# Side-chain preferences of a minibinder against a Myxococcales nucleotidyltransferase

A phenylalanine, set between two prolines in a loop, was the most distinctive residue of the site studied here. The target was a nucleotidyltransferase family protein from a Myxococcales bacterium, possibly a single domain of it, and the binder was a helical miniprotein of 80 residues. All structures and changes in binding were computed, and none was measured in the laboratory.

Target sequence: MSTDDTLLETLLAALRVCKLDAVVIRNTAAILHGVPVTTLDADLLVRDSKVTDRKLLDVATRLGAVVTSPFEPLSSVRRLQGFELPIDVMLPPSGRFRFEALMSRAESIPVGREMARVASLADVIEMKRAADRPKDRAVLPILEAALQVQRARRATP

Starting binder: MAKVFKEYEKRGKEIPDDAPPYILEIREEYKQKFLKVRKLFKNAKSEKDYKKNERSLKKLKKDFLSFIRQYRALRKREEQ

The predicted pose of the binder on its target:
Amino acid sequence: MSTDDTLLETLLAALRVCKLDAVVIRNTAAILHGVPVTTLDADLLVRDSKVTDRKLLDVATRLGAVVTSPFEPLSSVRRLQGFELPIDVMLPPSGRFRFEALMSRAESIPVGREMARVASLADVIEMKRAADRPKDRAVLPILEAALQVQRARRATP
Amino acid sequence: MAKVFKEYEKRGKEIPDDAPPYILEIREEYKQKFLKVRKLFKNAKSEKDYKKNERSLKKLKKDFLSFIRQYRALRKREEQ
């Protein structure tokens, strides 16, 4: 288990203890599906609810980190800083990439002794298409190829 | 004009200049956000602008206070 996998396991444990349901998204999700991409932080999607910010504070406290809003004050993004693995959190209140939508298609993947709820590769791809940044476009072919391989494996009896 | 930035000045002092670099970076980010909101009030042209700016300032003050409280909690924990 790599150092990054150990840190992700620690994060997942904190999420479980604090009862904050999260979907692992973006490149973090792609890596857990076995796609050869890189990331420097963990990317999470959580429900936009009245208790979510309190639970995020509890998670940050357990990790020795602080929660900030890195963009405009009204943004749907939070960041946990101070833990060895930087953590970005999205909580859009609506739209096709809100928590309930991605959770409904999420897959369970073990990370050490923890279980991650991981966005489907199809949803990771759709999020990158919607973002449409040069870096997102650059990795789409690798992701699309990985999705094709995944589907072929699952269709084979 | 200075009224918007006053909250940053009041609370920012609670973080000493020898705090960890990542804490000082966050404090600086909040400073820039307060300056940006002050500029938004200065440039407001409508009641809609003003009301949006008021909501942004209220949230920014709340977030900054939360950051200060989190720093105090981390510092207290390190004392043990």

The site ran from a target helix bearing L57, T61 and R62, through a strand comprising V66 to T68, to the loop around F71, with Q81 and G82 alongside. The binder met it with its second and third helices. Each mutant was made from the best design so far, the incumbent, and compared with it.

## The target's strands and adjoining helix

The Y22->F mutant was predicted to bind more strongly than the starting design. In helix 2, tyrosine had rested against target Q81 and G82; phenylalanine kept these neighbours and added V66. The hydroxyl had shown no hydrogen bond to the target, and a wholly nonpolar ring probably suited the valine better. This mutant became the incumbent.

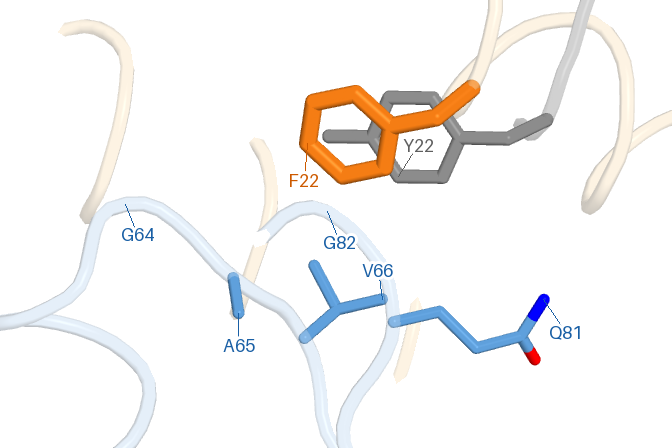
Y22->F beside target V66, Q81 and G82, with the old side chain in gray, the new one in orange and target residues in blue. Each close-up shows one of several predicted models, with close polar atoms joined by dashes; only those that persist from model to model count as bonds in the text.

Were the binder to take on R77->Y, the expected result would be a loss of binding. The helix 3 arginine had lain near the like-charged target R62, whereas tyrosine leaned against T61. Removing an apparent repulsion should have helped, so the contacts did not explain the loss. Arginine was kept.

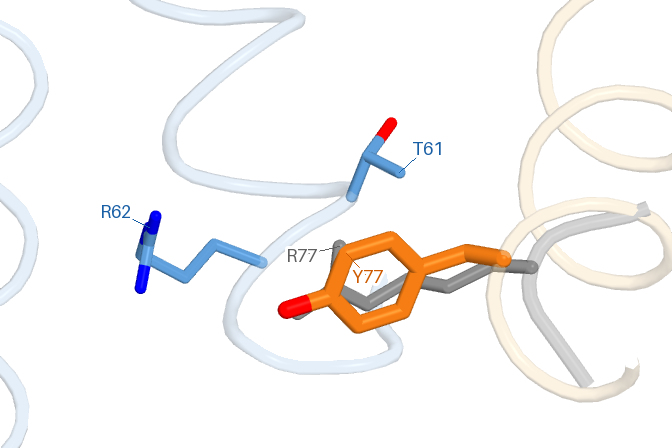
R77->Y with target T61 and R62.

The modelled complex suggested that I26->M loosened binding. Isoleucine, in helix 2, had touched target T68 and Q81, while methionine touched T68 and V66. A long, flexible chain may have sat less well on this strand than a compact, branched one, and the mutation was discarded.

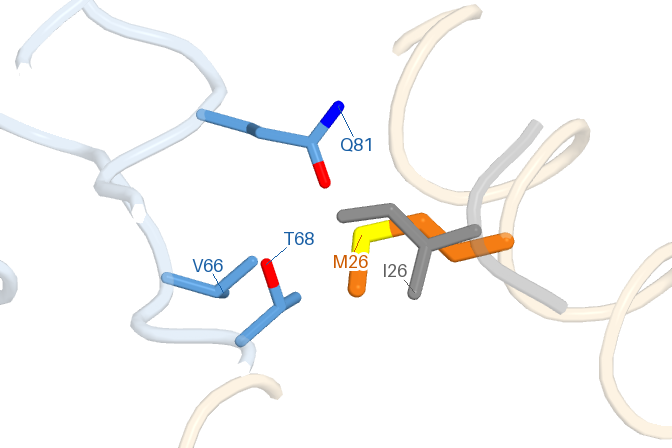
I26->M with target V66, T68 and Q81.

The double mutant I26->V + K33->N was predicted to bind more strongly than the incumbent. Valine retained target T68 but gave up Q81, and asparagine, further along helix 2, lay against target F71 as lysine had. Both side chains were shorter and neither gained a partner, leaving the cause unclear and the credit undivided. Both were carried forward.

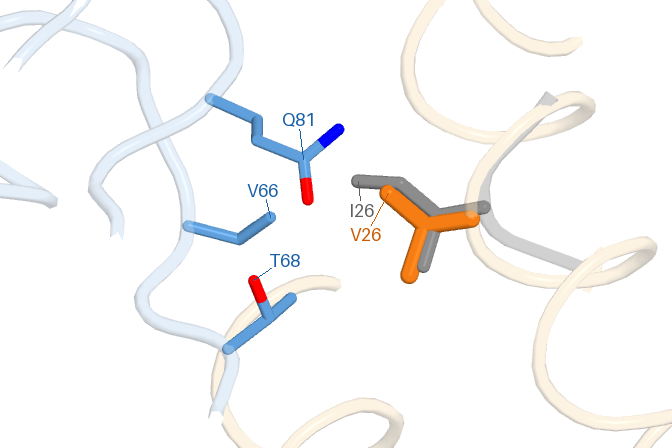
I26->V with target V66, T68 and Q81.

With Q70->I, a large loss of binding was expected. The helix 3 glutamine had nestled against target L57, V66 and V67 and hydrogen-bonded to the backbone of V67. Isoleucine cannot form that bond, which may have mattered, although the mutant could not be placed reliably enough to read its contacts. Glutamine stayed.

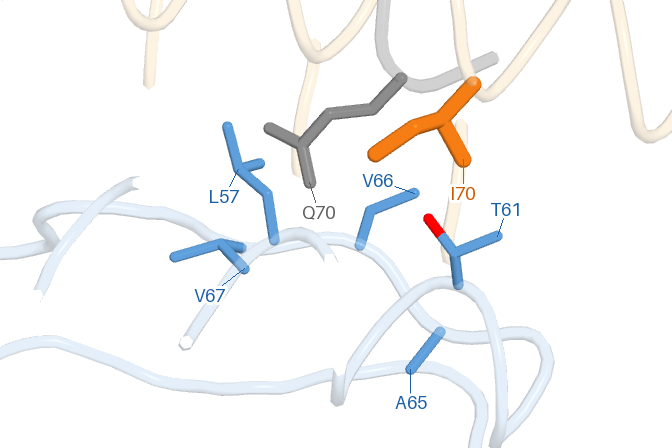
Q70->I with target L57, T61, A65, V66 and V67.

## From the phenylalanine loop to the strands

Modelling suggested that N33->T left binding essentially unchanged. Threonine lay against target F71 just as asparagine had, so either small polar residue seemed adequate there. Binder K59 picked up contacts with target P70 and P73 while binder L60 lost F71, to no net benefit. The incumbent stood.

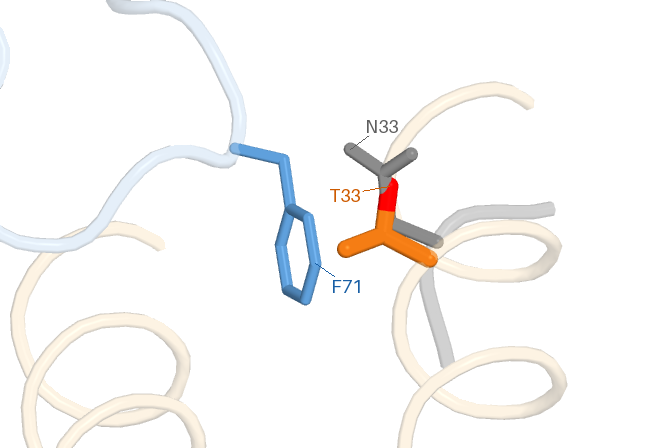
N33->T beside target F71.

The L60->M mutant was predicted to bind about as strongly as the incumbent. At this helix 3 position, one nonpolar side chain replaced another against target F71. Binder K59 gained hydrogen bonds to target S69 and the P70 backbone, but these brought no evident advantage, and leucine was retained.

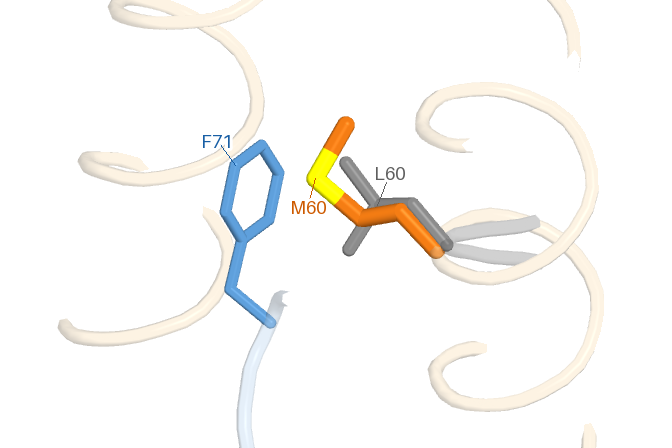
L60->M beside target F71.

Q70->M was expected to cause a large loss of binding and was rejected. Methionine preserved the contacts with target L57, V66 and V67 and even reached A60, but it lacked the hydrogen bond to the V67 backbone. Although some contacts shifted elsewhere too, the likeliest reading was that nonpolar packing could not replace the glutamine amide.

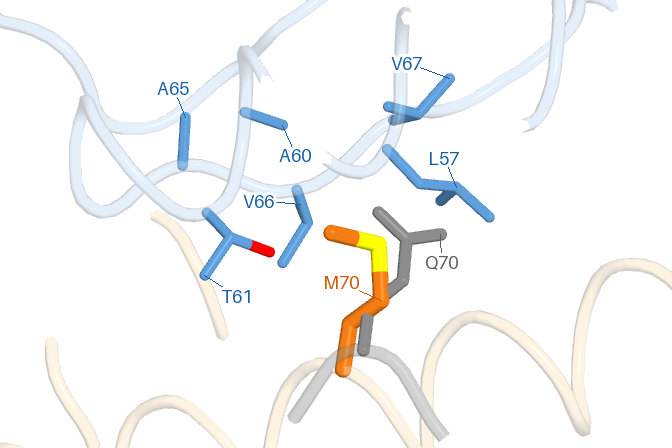
Q70->M with target L57, A60, T61, A65, V66 and V67.

The modelled complex suggested that V26->D + L74->I greatly loosened binding. The binder adopted a different pose, in which aspartate left target T68 for F71 and a salt bridge with R79. In helix 3, leucine had covered target T61 and G64, whereas isoleucine found no lasting partner. Either the new charge or the altered branching could have upset the original arrangement, and neither mutation was kept.

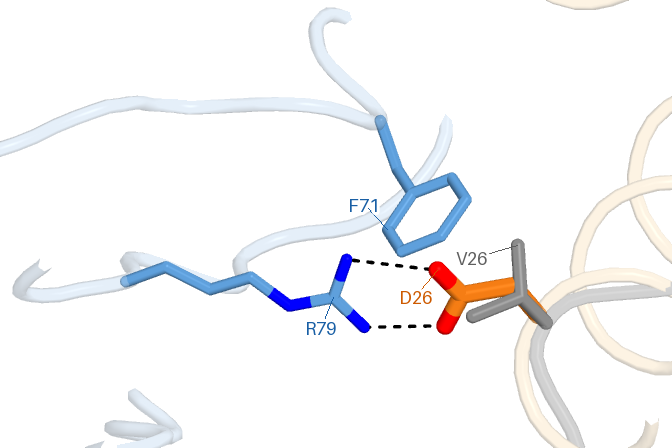
V26->D with target F71 and R79, the old binder laid onto the new pose.

For N33->D + K39->E, predicted binding was about equal to the incumbent's. Aspartate, nearly the same shape as asparagine, stayed against target F71. Position 39, in helix 2, did not consistently engage the target with either charge. The added negative charge seemed tolerated, but the pair was not adopted.

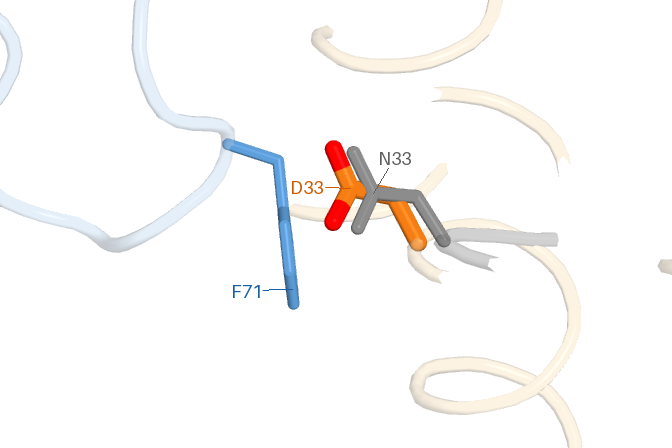
N33->D beside target F71.

Were the binder to take on E29->D, no appreciable change in binding would be expected. The helix 2 glutamate had only grazed target Q81, and the shorter aspartate made no persistent contact. There was apparently little to lose at this margin, and the incumbent remained.

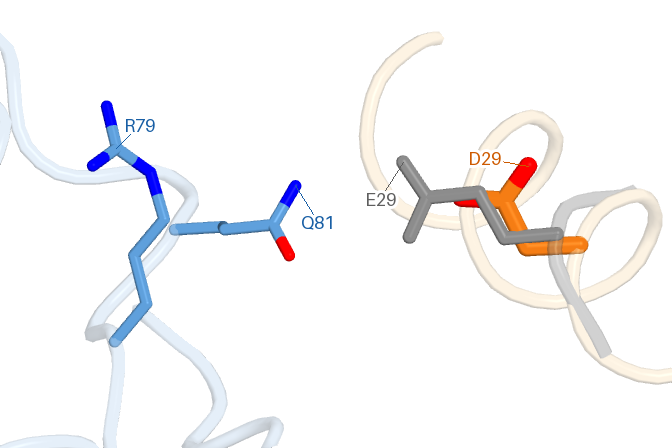
E29->D with target R79 and Q81.

## The loop backbone and the rest of the binding face

Modelling suggested that L60->Q tightened binding. Like leucine, glutamine lay against target F71, but it also hydrogen-bonded to that residue's backbone. Binder L40 now reached F71 as well, and binder K59 engaged the P70 backbone and P73. An uncharged side chain able to satisfy the loop backbone while still touching the ring probably suited this position. The mutant became the incumbent.

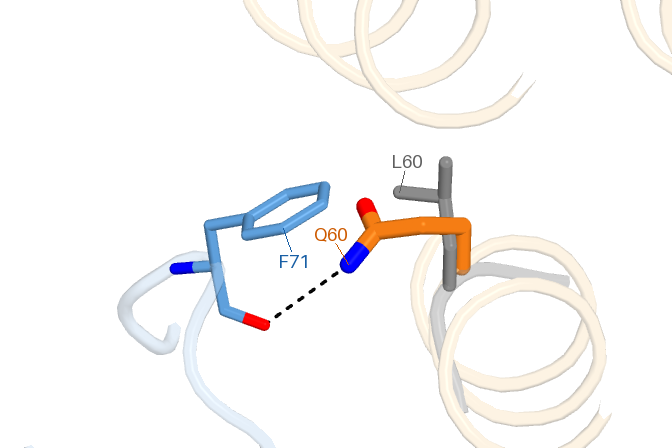
L60->Q beside target F71.

The M1->N mutant was predicted to bind about as well as the incumbent. Neither residue at the binder's N-terminus made lasting contact with the target, consistent with the lack of effect. The mutation was not retained.

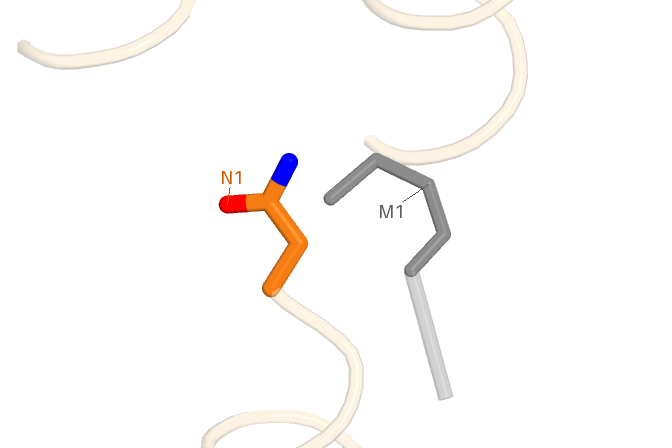
M1->N, with the old binder laid onto the new pose and no target residue near enough to draw.

Introducing Q70->W was expected to weaken binding severely, and no trustworthy placement of the mutant emerged. The bulky indole was presumably unable to reproduce glutamine's fit against target L57, V66 and V67, or its hydrogen bond to the V67 backbone. Glutamine again stayed.

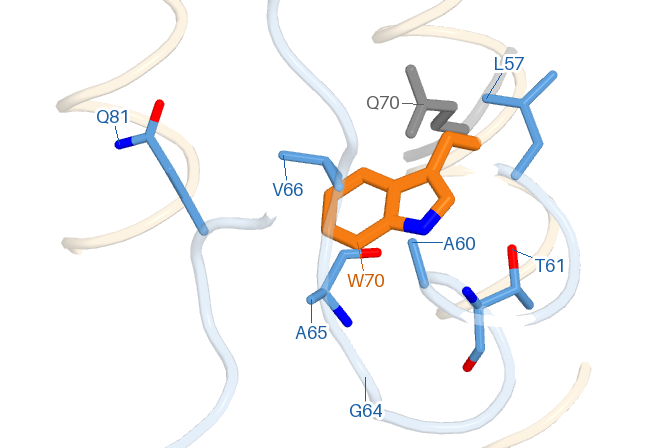
Q70->W, laid onto the earlier design's pose, with target L57, A60, T61, G64, A65, V66 and Q81.

The modelled complex suggested that N33->S + K59->R loosened binding. Serine only skimmed target F71. In helix 3, lysine had hydrogen-bonded to the target's P70 backbone and lain along E72 and P73, whereas arginine merely brushed S69, E72 and S75. Both positions thus lost some hold on the loop, so neither could be blamed alone. Both mutations were dropped.

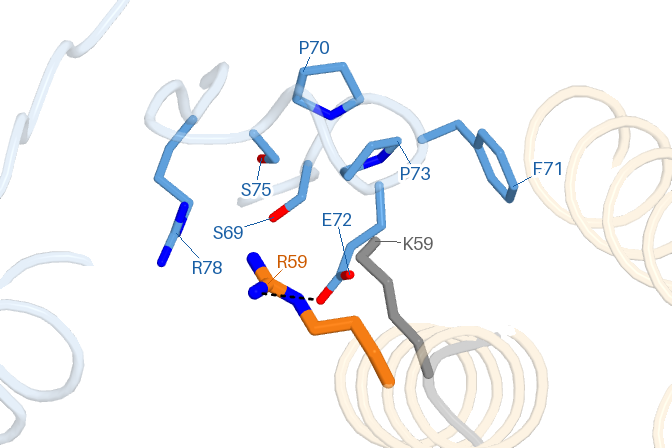
K59->R with the target loop from S69 to P73, together with S75 and R78.

The N33->S + Q60->L mutant was predicted to bind less strongly than the incumbent. Both new residues touched target F71, but the hydrogen bond to its backbone disappeared, as did binder K59's contacts with target P70 and P73. Restoring leucine undid an earlier gain and could have accounted for the loss, leaving the effect of serine uncertain. The incumbent was kept.

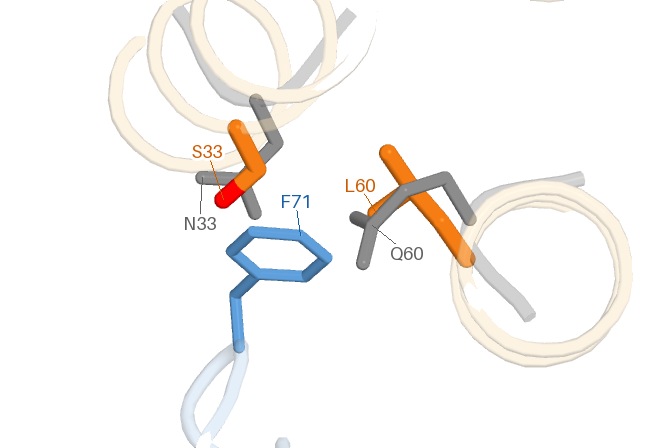
Q60->L + N33->S around target F71.

With Q60->K, the expected result was a loss of binding. Lysine still touched target F71 and hydrogen-bonded to the backbone of both F71 and P70. However, binder K59 lost its own bond to P70, and binder L40 lost F71. Adjacent lysines may have competed for the same stretch of backbone, so hydrogen bonding alone seemed insufficient here. Glutamine was retained.

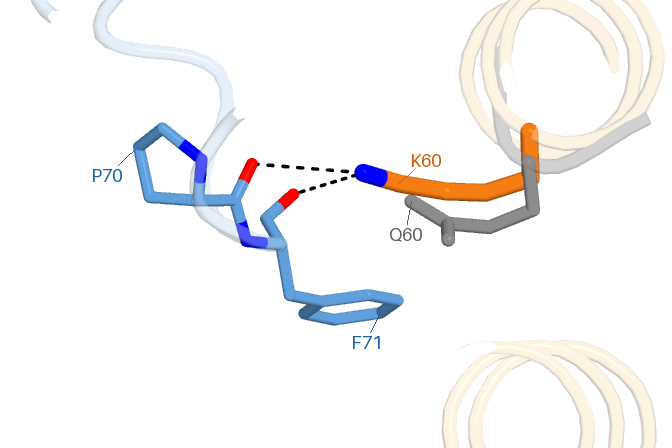
Q60->K with target P70 and F71.

Modelling suggested that I23->V + N33->L greatly loosened binding. In helix 2, isoleucine had been in slight contact with target V66, which valine lost, while leucine lay against target F71 as asparagine had. Such small differences did not explain so large a loss, nor show which mutation caused it. The pair was rejected.

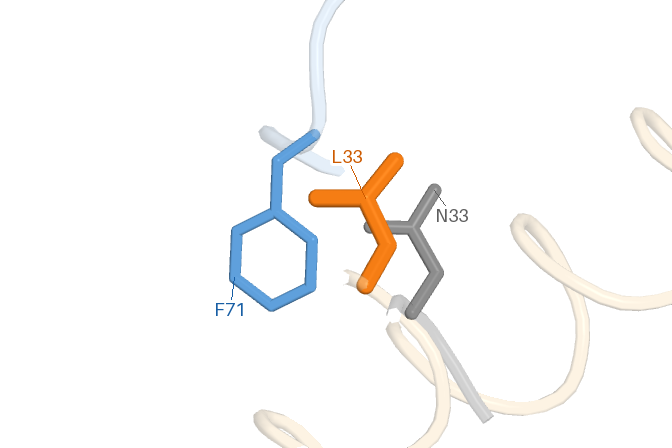
N33->L beside target F71.

## What the target asked of a binder

The best design overall carried Y22->F + I26->V + K33->N + L60->Q. It was predicted to bind far more strongly than the starting design, and its interface was modelled with confidence.

Final binder: MAKVFKEYEKRGKEIPDDAPPFILEVREEYKQNFLKVRKLFKNAKSEKDYKKNERSLKKQKKDFLSFIRQYRALRKREEQ

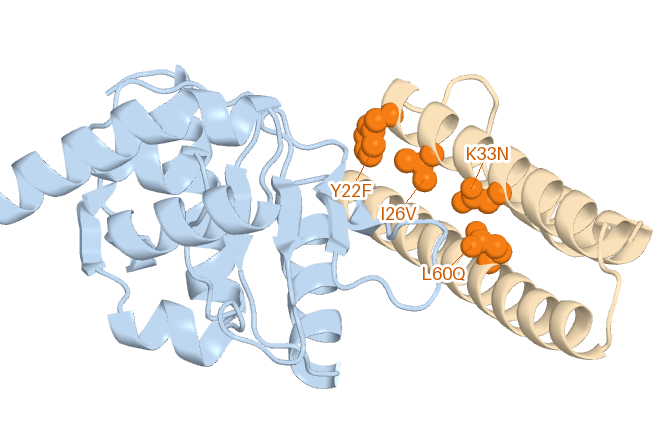
The final complex, with the target in pale blue, the binder in pale orange and the side chains that differ from the start as orange spheres.

The predictions favoured two glutamines in the binder, each combining packing with a hydrogen bond to the target backbone: Q70 at target V67, and Q60 at target F71. Around the strands and helix, they favoured a nonpolar aromatic ring at binder position 22 and a compact, branched side chain at 26. Binder F67 lay against target V66, L74 against T61 and G64, and R77 against R62, where it outperformed tyrosine despite the like charge.

At the loop, binder K36, V37 and L40 helped surround target F71, and K59 followed the neighbouring backbone. Binder position 33 accepted small polar residues, with asparagine, threonine and aspartate faring alike, while positions 1, 29 and 39 appeared indifferent to the changes tried.

Above all, the predictions argued against hydrophobic replacements for binder Q70. They also disfavoured lysine or a nonpolar chain in place of Q60, and methionine at position 26. Aspartate at 26, isoleucine at 74, arginine at 59, valine at 23 and serine or leucine at 33 warranted caution, although each had been tested only alongside another mutation.